The target is a lipocalin-like domain-containing protein from Cytophagales.

Target sequence: MKSFKKQLASVALGVLSLLSACDSPELAQIDAPLVGTWQLDAVTYGLTGITVRGDSLPFTESREYTTEGTFTIKHEERMIETGTFYTGRNSTGLLYQEAVYYPQDTTYQAYEVSSEGRLYLYERSAQGAVLADGATYEYKRQ

Starting nanobody, numbered sequentially along its chain: DVQLQESGGGLVQAGGSLRLSCAASGSSSSIAYMGWWRQAPGKEREFVARIYTDGDAKLADSVKGRFTISIDSAENTLALQMNRLKPEDTAVYYCFAYSRRLYWGQGTQVTVSS

Structure prediction before any mutation:
Amino acid sequence: MKSFKKQLASVALGVLSLLSACDSPELAQIDAPLVGTWQLDAVTYGLTGITVRGDSLPFTESREYTTEGTFTIKHEERMIETGTFYTGRNSTGLLYQEAVYYPQDTTYQAYEVSSEGRLYLYERSAQGAVLADGATYEYKRQ
Amino acid sequence: DVQLQESGGGLVQAGGSLRLSCAASGSSSSIAYMGWWRQAPGKEREFVARIYTDGDAKLADSVKGRFTISIDSAENTLALQMNRLKPEDTAVYYCFAYSRRLYWGQGTQVTVSS
Repeated sequence: MKSFKKQLASVALGVLSLLSACDSPELAQIDAPLVGTWQLDAVTYGLTGITVRGDSLPFTESREYTTEGTFTIKHEERMIETGTFYTGRNSTGLLYQEAVYYPQDTTYQAYEVSSEGRLYLYERSAQGAVLADGATYEYKRQ
Repeated sequence: DVQLQESGGGLVQAGGSLRLSCAASGSSSSIAYMGWWRQAPGKEREFVARIYTDGDAKLADSVKGRFTISIDSAENTLALQMNRLKPEDTAVYYCFAYSRRLYWGQGTQVTVSS
């Protein structure tokens, strides 16, 4: 009687442990320095090296990356894109060590957050591709 | 990728009008907005106008009341109607479009003689 009840309890706990472990990966795939709201400050074009800054940009842009793995991009205070993201190493090994991945369209951006709290994003492209003359987008934290 | 082709530039007398067009092709992603920048000789590029596909438009103060921007979202064709042109409107006019990133045209010359 007692041995049979212990065996049933052990099996039930094992199943719960497996289900709980499957819920953890999403939290481990979000780089804390990227989280927050970012305001576009400059774009540097790769071919020319020319930087367009501030009021000379054709639009304003803000980006939000949340701890829940969602992002929002606004231009001129209008939401133009929203979706999910995750972070990880930049698998191409070029430009920046970290990348943000957008699974909805299988694209990514290499990025770096500086010690001064600036975000640098490389031009968005298909995952696994590197644009040779892509632009670099520079953001300040809001 | 989006490809942009401008047309309609040329030489016009001050007080005259021109209509620029920009055709967008090549993208499977929807275009969020299109617009125009210009660059005069020896100057930095300057914003002229942009329009969202729902018709929400913004124009630079220097061209308000003289220029009108429009978009045919079914054709992905952008237009800039330029009226009461001044010599200071002389520039290369660049079409741009946003579709997950910013794309630029090669530019079309507008020259306004006094």

All structures here are computed models, and all binding outcomes are predictions rather than measurements.

## Mutant 1: Y33A, D54I, R100K

In the starting binder, Y33 of CDR1 rests against target F59 and H75 and hydrogen-bonds to H75. D54 of CDR2 forms a salt bridge with target R78, while R100 of CDR3 pairs with target E81 and D105, close to the like-charged R124.

Under these mutations, predicted affinity for the target goes down. The binder cannot be placed reliably, so its new contacts are unknown. Losing an aromatic ring and a charge pair could both contribute. The starting design remains the running best.

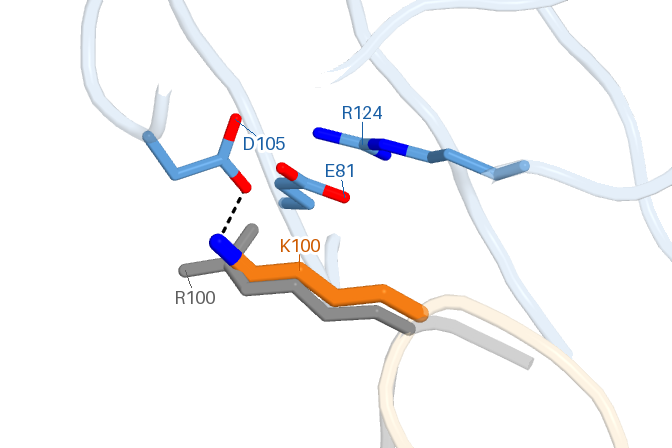
R100K beside target E81, D105 and R124, with the old side chain gray, the new one orange and target residues blue. In every panel, a dashed line is a polar contact in that particular model; some don't hold up in repeat predictions, and the text doesn't count them.

## Mutant 2: Y98F, R101F

Both mutations lie in CDR3, where Y98 leans on target H75 and I80, and R101 makes a salt bridge with target E123.

The prediction for the binder is that this pair makes it bind the target far worse. No dependable complex emerges. Phenylalanine offers E123 no polar partner, a plausible cost, though the missing Y98 hydroxyl may also matter.

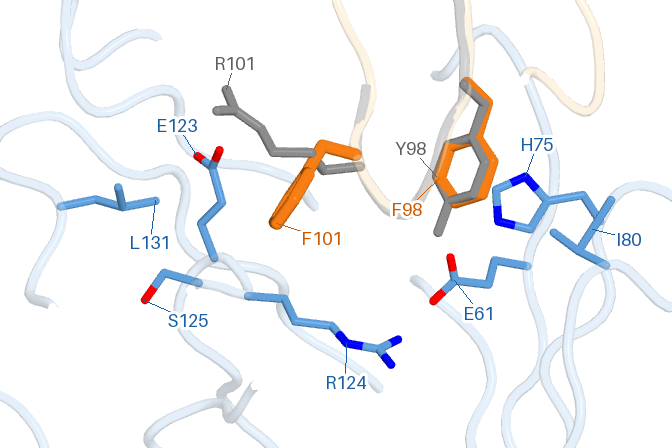
Y98F and R101F among target residues including H75, I80, E123 and R124.

## Mutant 3: Y33I, Y98E

These binder tyrosines share target H75, with Y33 also touching F59 and Y98 touching I80.

With both replaced, the binder is expected to bind about as tightly, and the running best stands. I33 only grazes target F59, and E98 sits near the like-charged target E61. The binder shifts: its framework W37 trades target L57 for Y45, its E44 reaches target I50, and its K58 loses a salt bridge to target E76. Binder Y52 now hydrogen-bonds to the side chain of target H75 instead of its backbone. The new contacts may offset the lost rings.

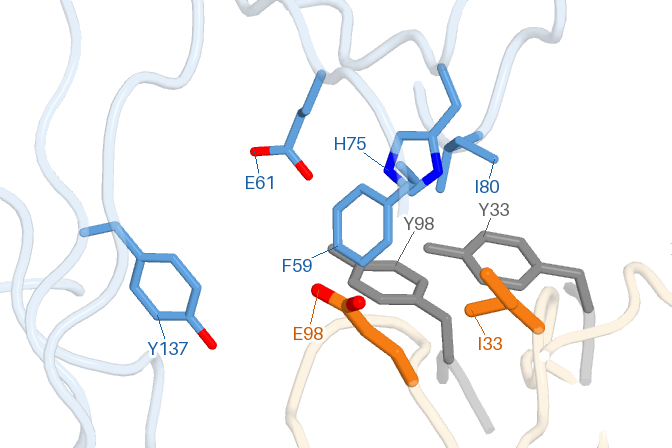
Y33I and Y98E with target F59, E61, H75 and I80.

## Mutant 4: R50N, L102P

R50 in CDR2 makes only glancing contact with target E76, and L102 in CDR3 lies against target F59.

Here is the call for this pair: predicted binding is up by a wide margin. N50 has no persistent partner, while P102 keeps the F59 contact. Binder A32 and Y33 gain contact with target I80, and binder F96 with F59, although W37 leaves target L57 and Y52 loses its hydrogen bond to the target H75 backbone. Proline may stiffen CDR3 in a shape that suits this hydrophobic surface, but neither mutation is tested alone. Both carry forward into the new running best.

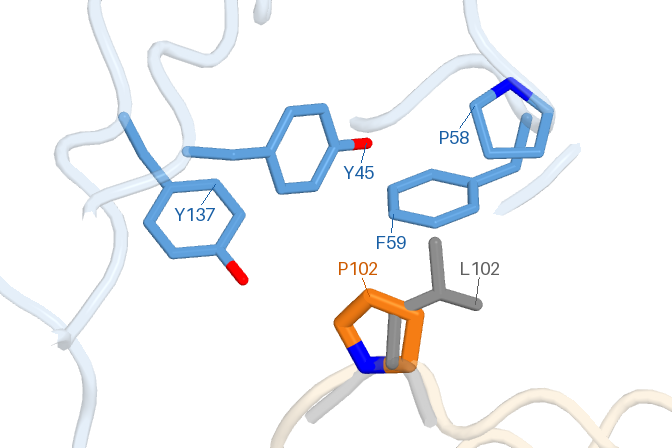
L102P with target Y45, P58, F59 and Y137.

## Mutant 5: Y33N, D56N

Binder Y33 now contacts target H75 and I80, still hydrogen-bonding to H75. D56 in CDR2 forms a salt bridge with target R78.

As a variant of the running best, this mutant is predicted to be a much weaker binder. Its position on the target is unresolved. Asparagine supplies neither tyrosine's broad surface nor aspartate's charge, and either loss could be responsible.

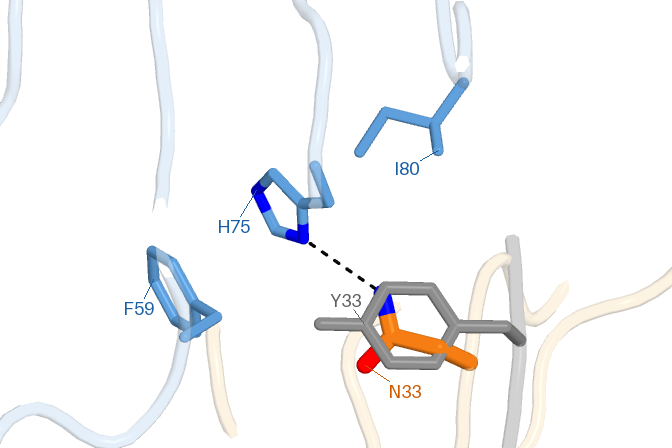
Y33N with target F59, H75 and I80.

## Mutant 6: Y33T, D54S, R101I

Each binder CDR changes here. Y33 sits against target H75 and I80, D54 pairs with target R78, and R101 pairs with target E123.

Under these mutations, computed affinity drops sharply. The model is too uncertain to show new contacts. Serine and isoleucine cannot form the old salt bridges, which probably compounds the loss of the ring.

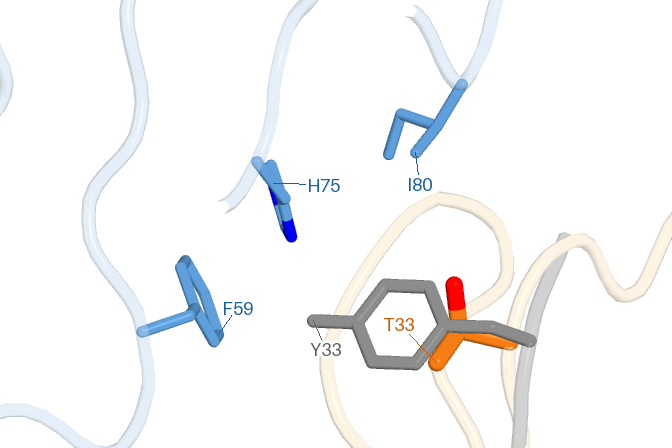
Y33T overlaid on the earlier design's pose, with target F59, H75 and I80.

## Mutant 7: R100K, R101N

In the running best, R100 forms a salt bridge with target D105 while pressing against the positively charged target R124. Binder R101 pairs with target E123.

The prediction is that these CDR3 mutations make the nanobody bind the target better. K100 bridges to both target E81 and D105, though it remains beside R124. N101 gives up the salt bridge but still touches E123 and adds a hydrogen bond to the R124 backbone. Binder A32 slips back from target I80. Lysine may fit the acidic pair better, and the shorter asparagine may suit a backbone partner. Both join the running best.

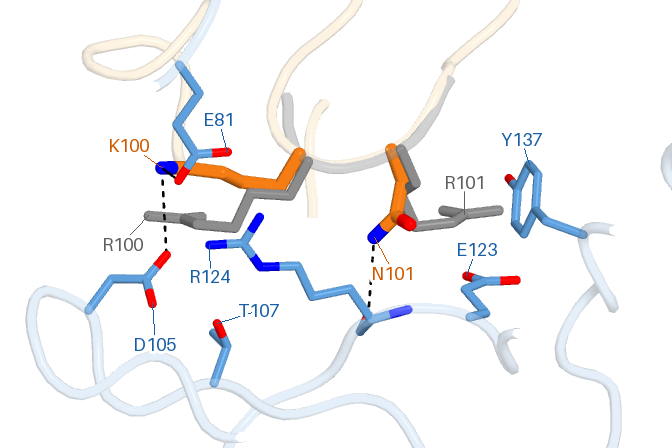
R100K and R101N with target E81, D105, E123 and R124.

## Mutant 8: D54Y, Y98F, P102K

Binder D54 pairs with target R78. In CDR3, Y98 covers target F59, H75 and I80, and P102 also meets F59.

With these mutations, the binder is expected to bind far less tightly. No reliable placement is found. The lost charge pair and a lysine facing hydrophobic F59 are both suspects. Y98F also appears in mutant 2, but its own effect cannot be separated in either case.

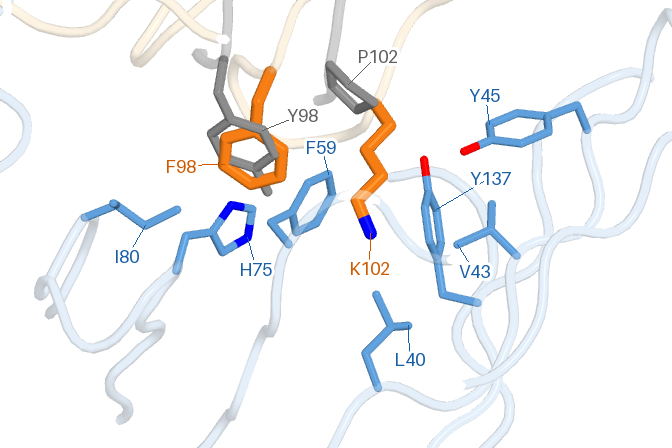
Y98F and P102K among target residues including F59, H75, I80 and Y137.

## Mutant 9: Y52W, Y98H

Y52 in CDR2 lies along target R78, and binder Y98 spans target F59, H75 and I80.

The call for this pair is that predicted binding is down. W52 spreads over target H75, E76, R78 and I80, and binder A32 regains I80. H98 keeps F59 and H75 but no longer reaches I80. The smaller ring may cover this patch less well, or tryptophan may fit poorly despite its wider reach.

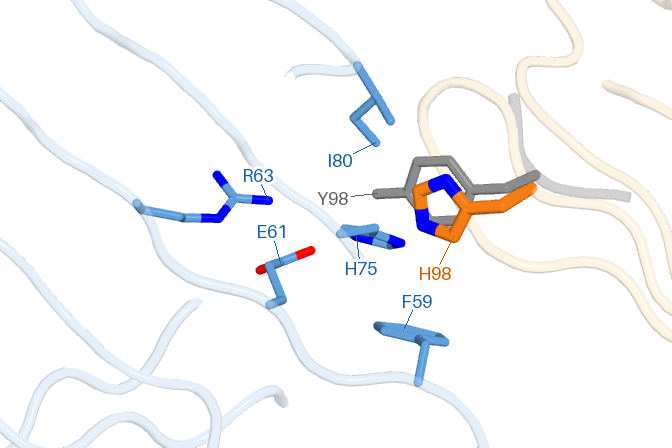
Y98H with target F59, E61, R63, H75 and I80.

## Mutant 10: Y52W, K100R, N101R

Binder Y52 touches target R78, K100 bridges to target E81 and D105, and N101 hydrogen-bonds to the target R124 backbone.

As a variant of the running best, this mutant is modelled as a weaker binder. W52 contacts target E76 and R78, and binder A32 meets target I80. R100 keeps D105 but loses E81, while R101 exchanges the backbone bond for a salt bridge with target E123. Undoing mutant 7 plausibly explains the decline, although W52 may share in it.

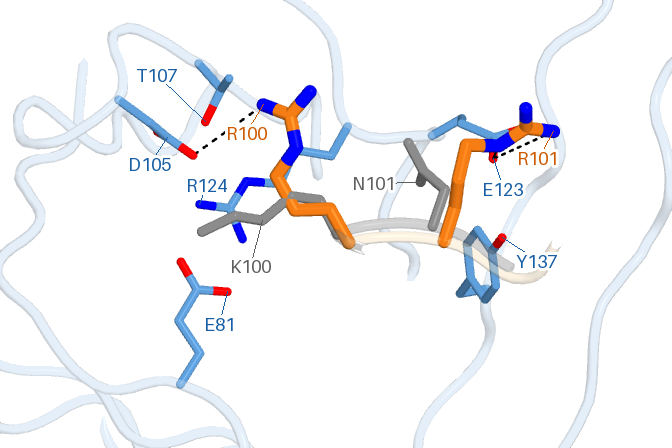
K100R and N101R with target E81, D105, E123 and R124.

## Mutant 11: Y33F, Y98V

Both binder tyrosines contact target H75 and I80. Y33 supplies a hydrogen bond to H75, and Y98 extends to target F59.

Under this pair, predicted affinity falls steeply. The complex has no trustworthy geometry to inspect. Phenylalanine cannot make that hydrogen bond and valine has much less reach, suggesting that hydrophobicity alone is insufficient here.

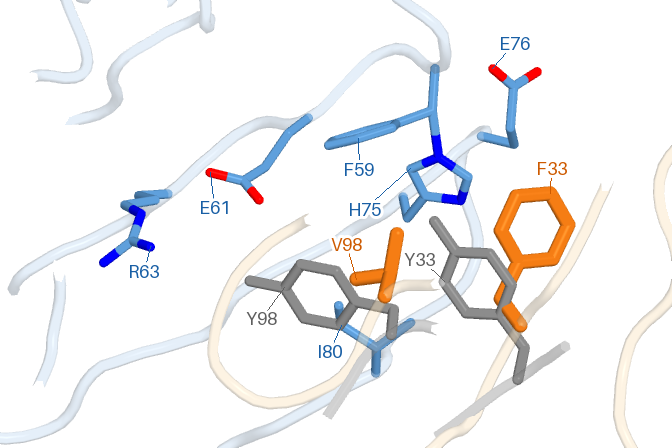
Y33F and Y98V among target residues including F59, H75 and I80.

## Mutant 12: A32S, T53S, N101R

A32 in CDR1 just brushes target I80, and T53 in CDR2 has no lasting target contact. Binder N101 touches target E123 and bonds to the R124 backbone.

The prediction for the binder is that these mutations make it bind worse. The serines add no contacts. R101 lies against E123 with neither the backbone hydrogen bond nor a salt bridge. That loss is the likeliest cause, consistent with mutant 10.

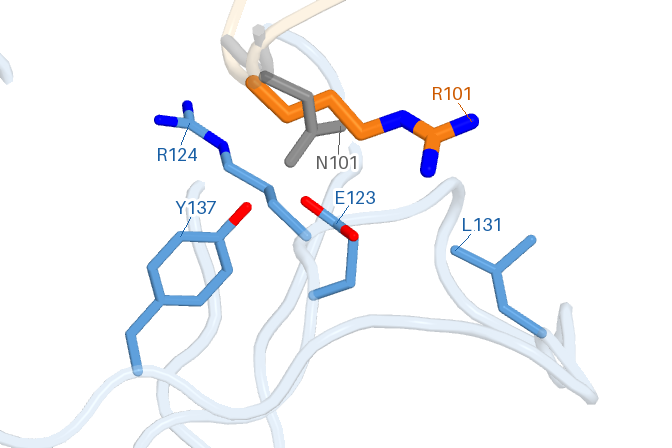
N101R with target E123, R124, L131 and Y137.

## Mutant 13: Y52N, Y98P

Binder Y52 rests on target R78, and Y98 on target F59, H75 and I80.

With these replacements, the binder is expected to bind much less tightly. Where it would sit is unclear. Both rings are gone, and proline may additionally distort the CDR3 backbone.

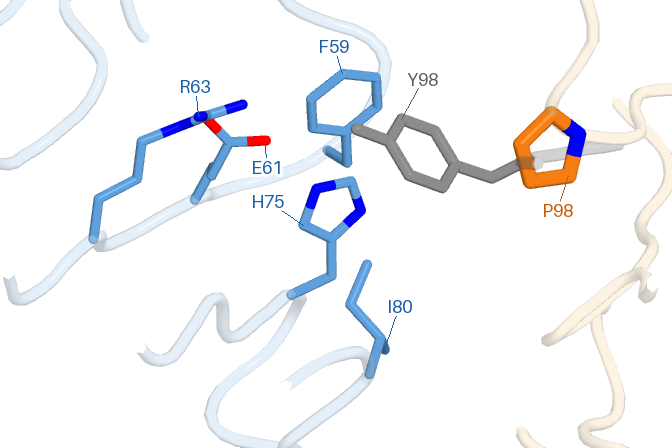
Y98P superimposed on the earlier design's pose, with target F59, E61, R63, H75 and I80.

## Mutant 14: Y33W, Y52S

Binder Y33 hydrogen-bonds to target H75 and nestles against it and I80, while binder Y52 flanks target R78.

Here the computed call is that binding is down. W33 retains a hydrogen bond to H75, but its ring lies on target F59 instead of H75 and I80. S52 scarcely reaches R78, and binder P102 picks up target Y137. The retained bond apparently cannot make up for reduced coverage of H75, R78 and I80.

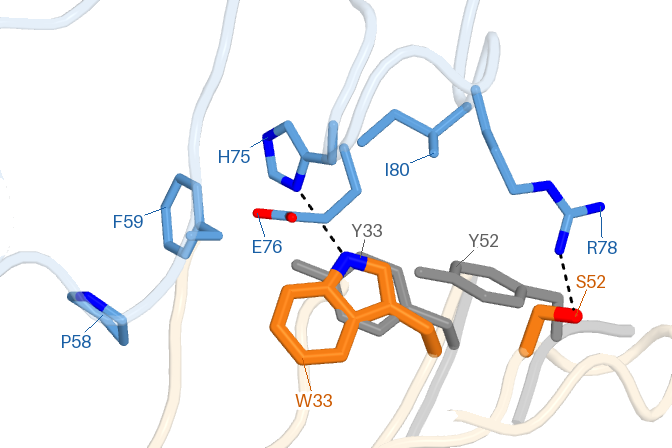
Y33W and Y52S with target F59, H75, R78 and I80.

## Mutant 15: D56E, F96Y

Binder D56 lies against target R78 in a salt bridge, and F96 of CDR3 touches target F59.

As a variant of the running best, this mutant is a weaker binder in the prediction. E56 keeps the salt bridge with less close packing, and Y96 still touches F59. These small contact changes do not clearly explain the result.

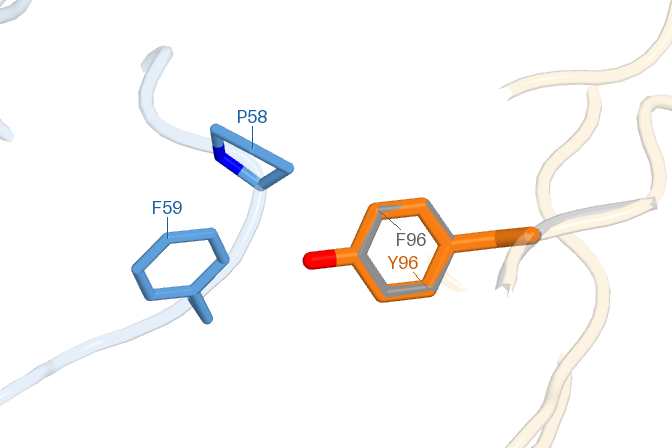
F96Y with target P58 and F59.

## Mutant 16: A32S, N50R, K58D

Binder A32 only skims target I80. In the running best, neither N50 nor K58 of CDR2 holds a steady contact with the target.

Under these mutations, predicted affinity goes up. S32 settles against I80 and hydrogen-bonds to its backbone, and R50 forms a salt bridge with target E76. D58 has no regular partner. The new polar bonds probably help, but they depend on context: S32 makes no such bond in mutant 12, and R50 hardly reaches E76 in the starting design. Replacing K58, the original partner of E76, may let R50 take over. All three mutations are kept.

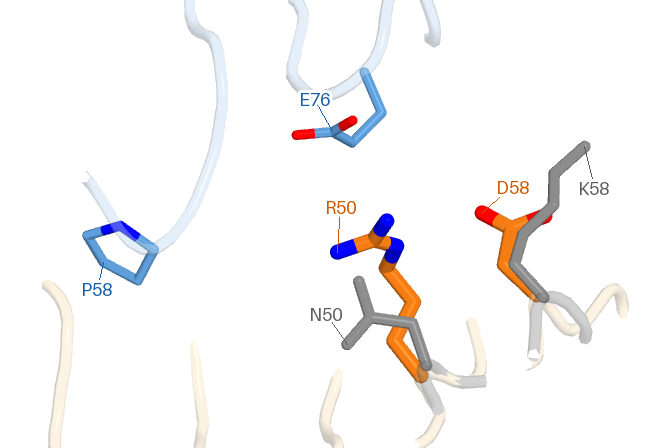
N50R and K58D with target P58 and E76.

## Overall best

Mutant 16 is the overall best and is predicted to bind far better than the start. It carries A32S, K58D, R100K, R101N and L102P, with position 50 back to arginine, and its interface is modelled with confidence.

Final sequence: DVQLQESGGGLVQAGGSLRLSCAASGSSSSISYMGWWRQAPGKEREFVARIYTDGDADLADSVKGRFTISIDSAENTLALQMNRLKPEDTAVYYCFAYSKNPYWGQGTQVTVSS

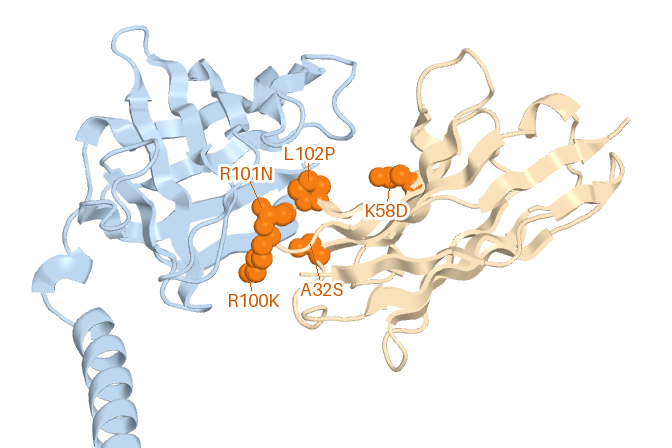
The whole final complex, with the target pale blue, the binder pale orange and side chains that differ from the start as orange spheres.

## What this target wants

The predictions favor ring-shaped side chains over target F59, H75 and I80: tyrosines at binder 33 and 98, phenylalanine at 96 and proline at 102. Framework W37 and W104 cover the neighboring target P58. Around this patch, they favor complementary charges, with binder D54 and D56 meeting target R78 alongside Y52, R50 meeting target E76, and K100 meeting target E81 and D105. Small polar side chains, S32 and N101, suit the target backbone at I80 and R124.

The predictions disfavor designs that remove the CDR2 aspartates at 54 or 56, replace Y52, or put hydrophobic residues or arginine in place of the small polar group at 101. Replacing Y33 or Y98 accompanies weaker predicted binding in every case except one, where the binder shifts and breaks even. Because every mutant combines changes, these preferences are best supported as combinations.